Interviewer: What surface of the target does the binder cover?

Designer: The target is an archaeal DUF2190 family protein. The binder covers a patch of strands and neighboring loops, where hydrophobic side chains lie beside acidic ones. All structures and binding outcomes here are predictions, not measurements.

Interviewer: The target sequence is: MANEAVIIELLGNEGDVVQYTVAAGTAITKGTLMYLSSDPRTILATSAQGQIFVGIASTDKTATDGATKIGVYTNGIFDLTDSSAGMTLGDICKIGGANLVATSDEAGALATAEHVGLVLETAAANEVVAVKIRK

The starting binder is: DSTVRGPVIGYARQRDPETGNVLKVYAYRDGDGYRVMIRVFSKAGPENRLYRLSPEEARNASEIFRRLHPDLYERFRDAFEQVFPELQ

Modelled complex:
Amino acid sequence: MANEAVIIELLGNEGDVVQYTVAAGTAITKGTLMYLSSDPRTILATSAQGQIFVGIASTDKTATDGATKIGVYTNGIFDLTDSSAGMTLGDICKIGGANLVATSDEAGALATAEHVGLVLETAAANEVVAVKIRK
Amino acid sequence: DSTVRGPVIGYARQRDPETGNVLKVYAYRDGDGYRVMIRVFSKAGPENRLYRLSPEEARNASEIFRRLHPDLYERFRDAFEQVFPELQ
Repeated sequence: MANEAVIIELLGNEGDVVQYTVAAGTAITKGTLMYLSSDPRTILATSAQGQIFVGIASTDKTATDGATKIGVYTNGIFDLTDSSAGMTLGDICKIGGANLVATSDEAGALATAEHVGLVLETAAANEVVAVKIRK
Repeated sequence: DSTVRGPVIGYARQRDPETGNVLKVYAYRDGDGYRVMIRVFSKAGPENRLYRLSPEEARNASEIFRRLHPDLYERFRDAFEQVFPELQ
């Protein structure tokens, strides 16, 4: 895996972890950005723009451990990786690819629930940037 | 446990114009002491280092990191000196 989120601050109660369903055969690395992939309440690692972000994997899961649930952080500050265009302090970002974020039209990202969070520092293309998430 | 959780009590980011490398330094309280996370971003990718400082070590944080990482400290002195002044 590449570009996993790095915890800067866990907010609320230890990042306000929410449990979601995952396929037993799926491997997930702690710090993976996760999206709502299927009904009901089922998530996968992010791969593309337009995905509905739900949180950041709080633990590792192996393909062979038999687990069908994983907890994700929903509240905290994380170092995330910009996909291509950079971001400005105060932007709302959305998923930009596999473990990547991109700046977005704030109204659009919120209306479609695609938002990841508030960009806390200006970053150039492909740089790591602190983002405050709350989902 | 090596996980940082917050709150951050000190932060600096510095770019080295010669190499294009970037350093981020985060400081945290951790019980009666502190943790320091140092992230370096280069063409080889990110490198993360996490340290625990006892209360005694924290009083000498700048000197400790000058000895541990002399080249890094000299190259990114402003960031370390912004965060450390002996952790406030």

What happens with the binder substitutions Arg13Leu, Phe41Pro and Asn48Leu?

Designer: Arg13 forms a salt bridge with target Glu121, Phe41 rests against target Val128, and Asn48 grazes target Val6. The modelled interface deteriorates sharply, leaving no reliable pose. Losing the charge or putting proline in a strand could each be responsible.

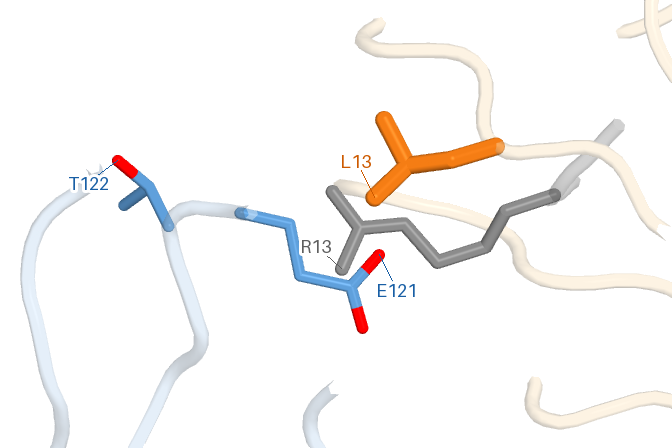
Arg13Leu near target Glu121 and Thr122, with the old side chain gray, the new one orange and target residues blue. The close-ups each come from a single predicted structure, whose polar contacts are dashed; the text goes by what most predictions agree on, which may be fewer bonds.

Interviewer: What about Val4Met, Arg15Lys and Tyr26Phe?

Designer: Val4 brushes target Ile7 and Ile8, Arg15 pairs with target Glu127, and Tyr26 contacts target Ile8 while hydrogen bonding to target Asp79. The variant is computed to be strongly unfavorable. Met4 adds packing and Lys15 keeps the salt bridge, but Phe26 cannot bond to the aspartate, making the missing hydroxyl a suspect.

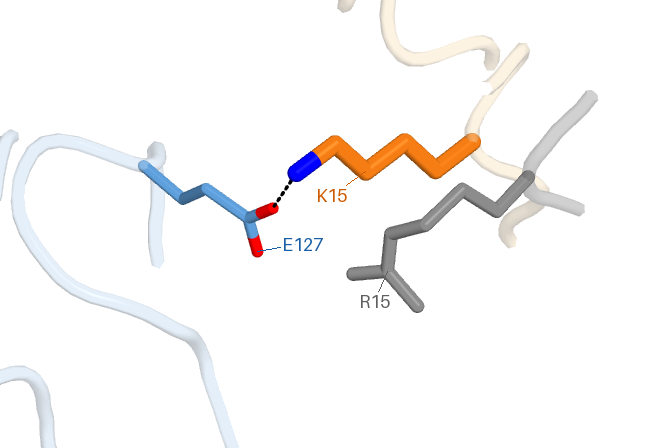
Arg15Lys beside target Glu127.

Interviewer: And Arg15Tyr with Met37Leu?

Designer: Arg15 has that salt bridge, and Met37, on the third strand, lies against target Val6. The modelled interface deteriorates. Tyr15 finds no lasting partner and Leu37 slips off the valine, so either loss may matter.

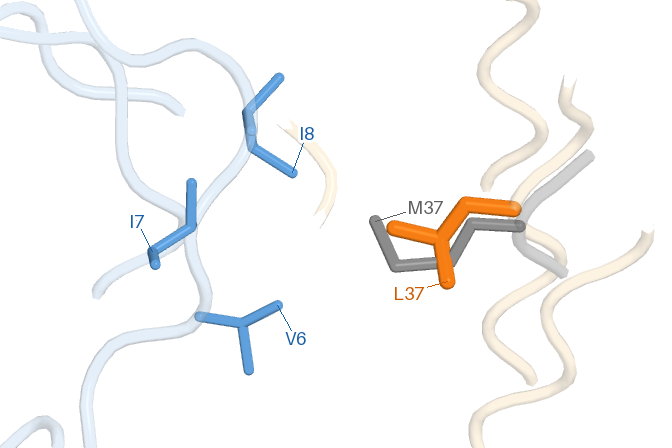
Met37Leu near target Val6, Ile7 and Ile8.

Interviewer: How does Pro7Arg with Met37Tyr fare?

Designer: Pro7, on the first strand, only skims target Glu9, while Met37 covers target Val6. The modelled interface is essentially unchanged. Arg7 also skims the glutamate and Tyr37 keeps the valine contact, apparently an even trade. The starting binder remains the best design so far.

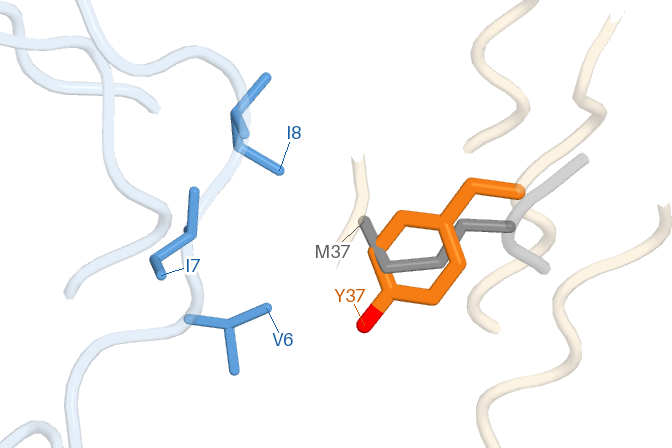
Met37Tyr near target Val6, Ile7 and Ile8.

Interviewer: What do Thr3Arg and Gly6Phe do?

Designer: Both sit in the binder's opening loop, where Thr3 hydrogen bonds to target Lys30 and Gly6 lightly touches target Ile8 and Glu9. This pair is computed to be unfavorable. Arg3 loses the bond, perhaps repelled by the lysine, and Phe6 adds bulk without real packing.

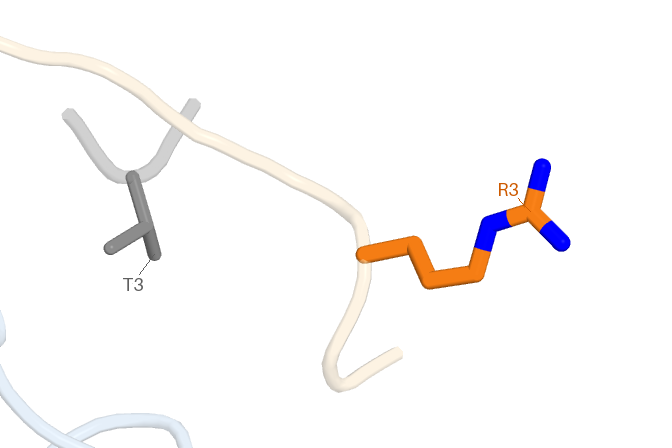
Thr3Arg, with the old binder laid onto the new pose and no target residue close enough to draw.

Interviewer: Suppose Pro7Arg comes with Met37Phe and Pro85Ala?

Designer: Pro7 and Met37 have the contacts just described, and Pro85, in a helix, has no steady target contact. The modelled interface improves greatly, and all three substitutions enter the best design so far. Phe37 spans target Val6 and Ile8, plausibly a good fit for a nonpolar ring. Arg7 forms a salt bridge with target Glu9, Arg13 gains one with target Glu127, and Ala85 stays off the interface. No single substitution can take the credit.

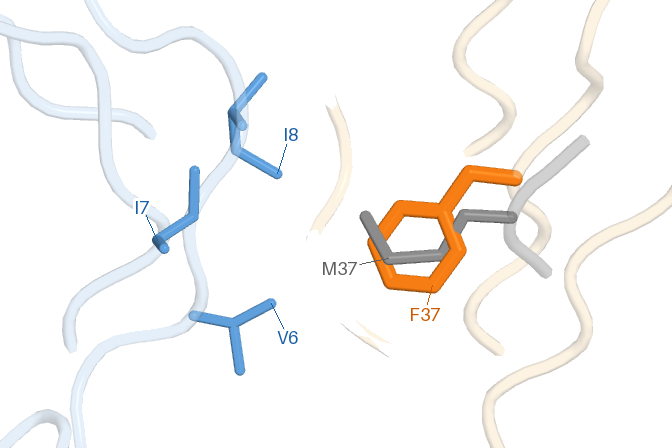
Met37Phe near target Val6, Ile7 and Ile8.

Interviewer: From there, what about Arg5Met and Tyr26Arg?

Designer: Arg5 pairs with target Glu14, and Tyr26, on the second strand, bridges target Ile8 and Asp79. The result is computed to be highly unfavorable, with no dependable pose. Arginine might suit the aspartate, but it probably replaces the ring's packing poorly.

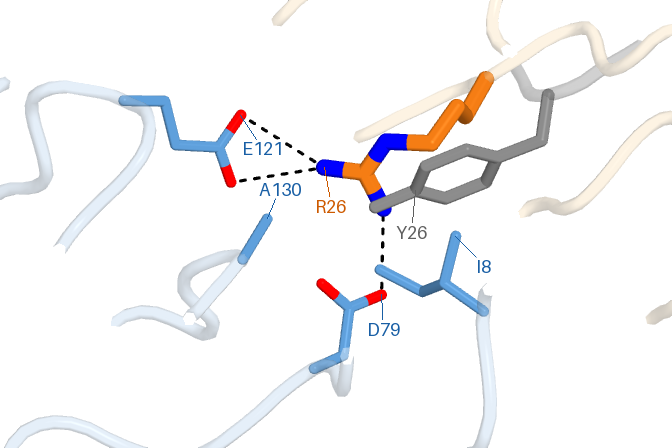
Tyr26Arg near target Ile8, Asp79 and Glu121.

Interviewer: And Arg5Glu with Tyr26Arg?

Designer: The same contacts are at stake. Again the modelled interface deteriorates severely and no pose is trustworthy. Glu5 could repel target Glu14, but both variants remove Arg5 and Tyr26 together, so the effects cannot be separated.

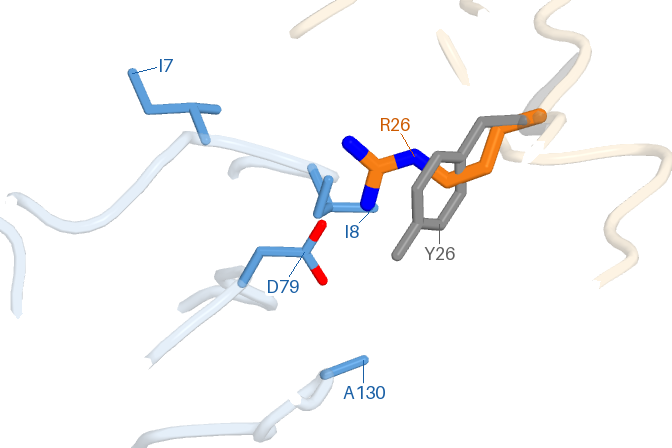
Tyr26Arg near target Ile8 and Asp79, with the variant laid onto the earlier design's pose.

Interviewer: What follows from Arg13Met and Arg15His?

Designer: These first-strand arginines both pair with target Glu127, and Arg13 also holds target Glu121 and the backbone of target Val128. The modelled interface deteriorates markedly. The pose shifts and neither new residue keeps a steady contact, suggesting that this acidic region needs positive charge opposite it.

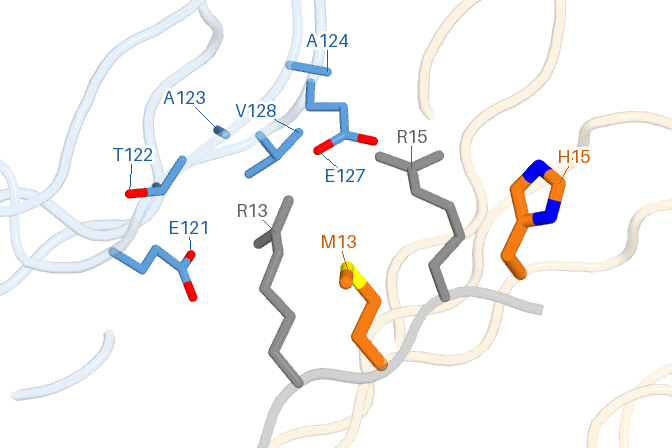
Arg13Met and Arg15His near target Glu121, Glu127 and Val128.

Interviewer: How about Val8Leu and Tyr11Met?

Designer: On the same strand, Val8 packs and makes a backbone hydrogen bond with target Glu9, while Tyr11 packs and hydrogen bonds with target Glu121. The pair is computed to be favorable and joins the best design so far. Leu8 reaches target Ile8 as well as Glu9, and Met11 still lies against target Glu121. Broader packing may outweigh the loss of both hydrogen bonds. Elsewhere, Arg5 exchanges its salt bridge for a bond to the backbone of target Ile7.

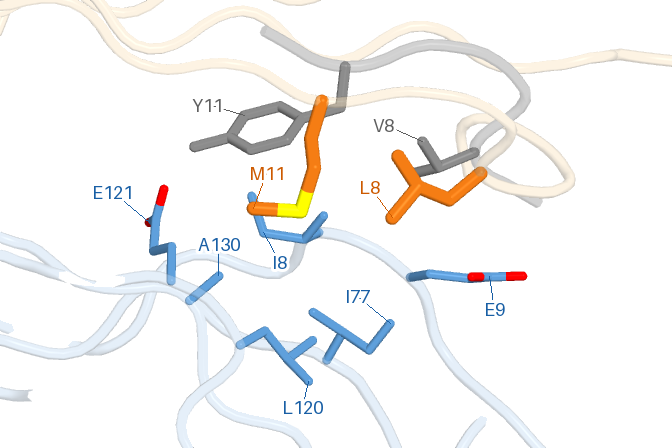
Val8Leu and Tyr11Met near target Ile8, Glu9 and Glu121.

Interviewer: What of Arg7Leu, Arg13Asn and Tyr26Gln?

Designer: Arg7 now only grazes target Glu9, Arg13 holds target Glu121 and Glu127, and Tyr26 spans target Ile8 and Asp79. The combination is computed to be very unfavorable, without a credible pose. Asparagine is short and neutral, and glutamine has no ring, so two anchors probably weaken together.

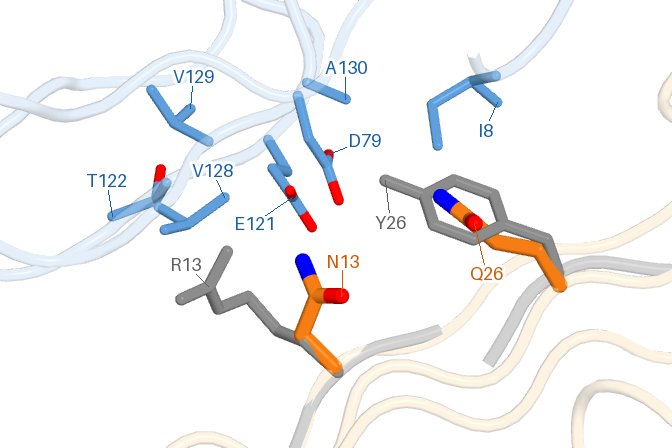
Arg13Asn and Tyr26Gln near target Ile8, Asp79 and Glu121, with the variant laid onto the earlier design's pose.

Interviewer: And Leu8Tyr, Tyr26Lys and Tyr28Phe?

Designer: All three original residues touch target Ile8, with Tyr28 also bonding to its backbone. The modelled interface deteriorates badly, and the pose is uncertain. Tyr8 may crowd the site, Lys26 lacks the ring, and Phe28 lacks the hydroxyl.

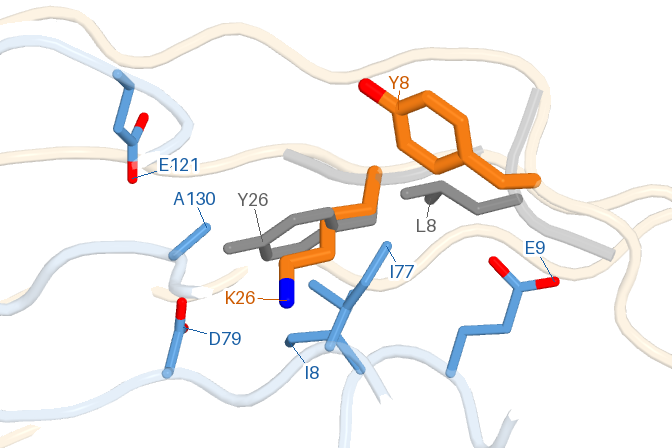
Tyr26Lys and Leu8Tyr near target Ile8, Glu9 and Asp79, with the variant laid onto the earlier design's pose.

Interviewer: What happens with Gly6Val and Arg7Leu?

Designer: Both original residues make only glancing contact with target Glu9. The variant is computed to be strongly unfavorable. The new residues touch just as lightly, and Arg5 loses its bond to target Ile7. Contacts explain little here, though the loop may need glycine's flexibility or the nearby positive charge.

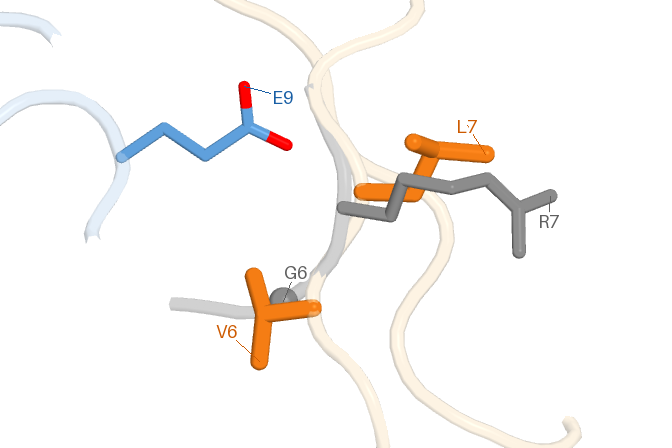
Gly6Val and Arg7Leu beside target Glu9.

Interviewer: How do Val22Tyr and Arg39Asn fare?

Designer: Val22 brushes target Glu127, while Arg39, on the third strand, lies against target Val6 and pairs with target Asp79. The modelled interface deteriorates greatly. Tyr22 gains packing on the glutamate and a bond to the backbone of target Val128, but Asn39 loses both partners, which likely costs more.

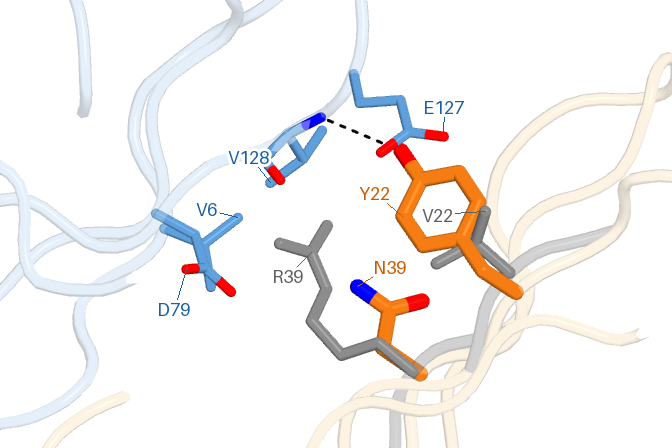
Val22Tyr and Arg39Asn near target Val6, Asp79, Glu127 and Val128.

Interviewer: What about Arg7Lys, Arg13Ala and Tyr28Asp?

Designer: Arg7 skims target Glu9, Arg13 engages target Glu121 and Glu127, and Tyr28 holds target Ile8. This set is computed to be highly unfavorable, and no convincing pose emerges. Alanine cannot form salt bridges, and aspartate brings negative charge toward an already acidic surface, so both may contribute.

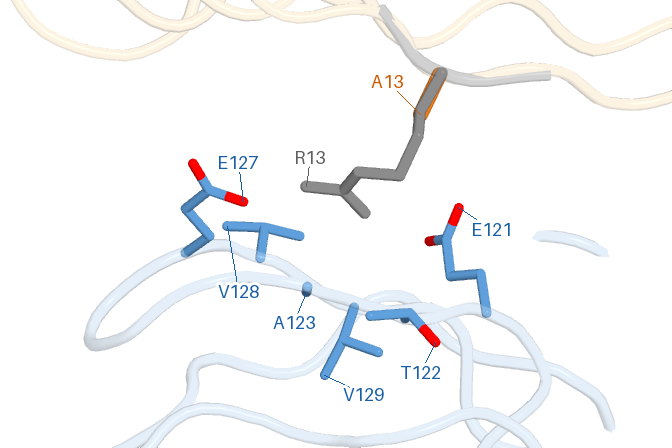
Arg13Ala near target Glu121, Glu127 and Val128, with the variant laid onto the earlier design's pose.

Interviewer: And Leu8Val, Met11Tyr and Phe37Tyr?

Designer: Leu8 contacts target Ile8 and Glu9, Met11 contacts target Glu121, and Phe37 covers target Val6 and Ile8. The modelled interface deteriorates steeply. Val8 and Tyr11 recover their hydrogen bonds, but positions 8 and 37 both lose the isoleucine. Only the hydroxyl at 37 separates this variant from the earlier best design, and the drop exceeds what Val8Leu and Tyr11Met gained, suggesting that the hydroxyl suits this hydrophobic spot poorly.

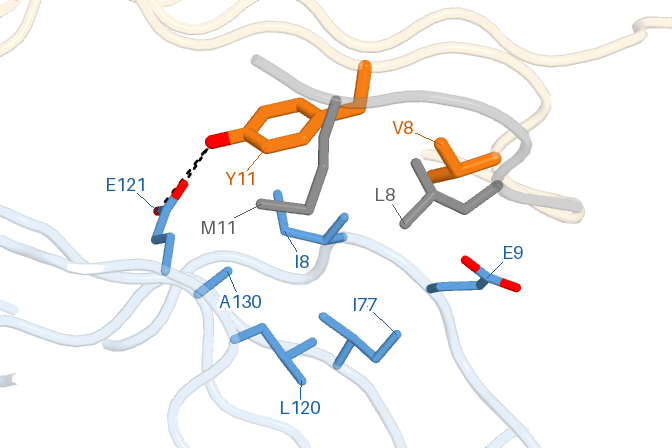
Leu8Val and Met11Tyr near target Ile8, Glu9 and Glu121.

Interviewer: Which design is best overall?

Designer: The one carrying Pro7Arg, Val8Leu, Tyr11Met, Met37Phe and Pro85Ala. Its modelled interface improves greatly on the start and is predicted with confidence.

Its sequence is: DSTVRGRLIGMARQRDPETGNVLKVYAYRDGDGYRVFIRVFSKAGPENRLYRLSPEEARNASEIFRRLHPDLYERFRDAFEQVFAELQ

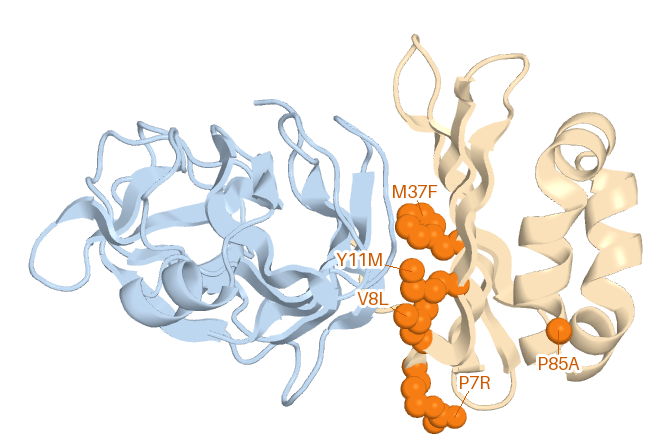
The final complex, with the target pale blue, the binder pale orange and side chains that differ from the start as orange spheres.

Interviewer: So what does this target want from a binder?

Designer: The predictions favor nonpolar packing flanked by positive charge. Binder Leu8 and Phe37 cover target Ile8, with Phe37 also reaching target Val6. Tyr26 and Tyr28 add rings there, their hydroxyls apparently serving target Asp79 and the backbone of target Ile8. Met11 lies against target Glu121, and Phe41 against target Val128.

Long, positive side chains suit the target's acids: binder Arg13 for Glu121 and Glu127, Lys24 for Asp79 and Glu121, and Arg39 for Asp79.

Although the substitutions came in groups, the predictions argue against neutral residues at binder positions 13 and 39, replacing either Tyr26 or Tyr28, a hydroxyl at 37, and bulk at Gly6.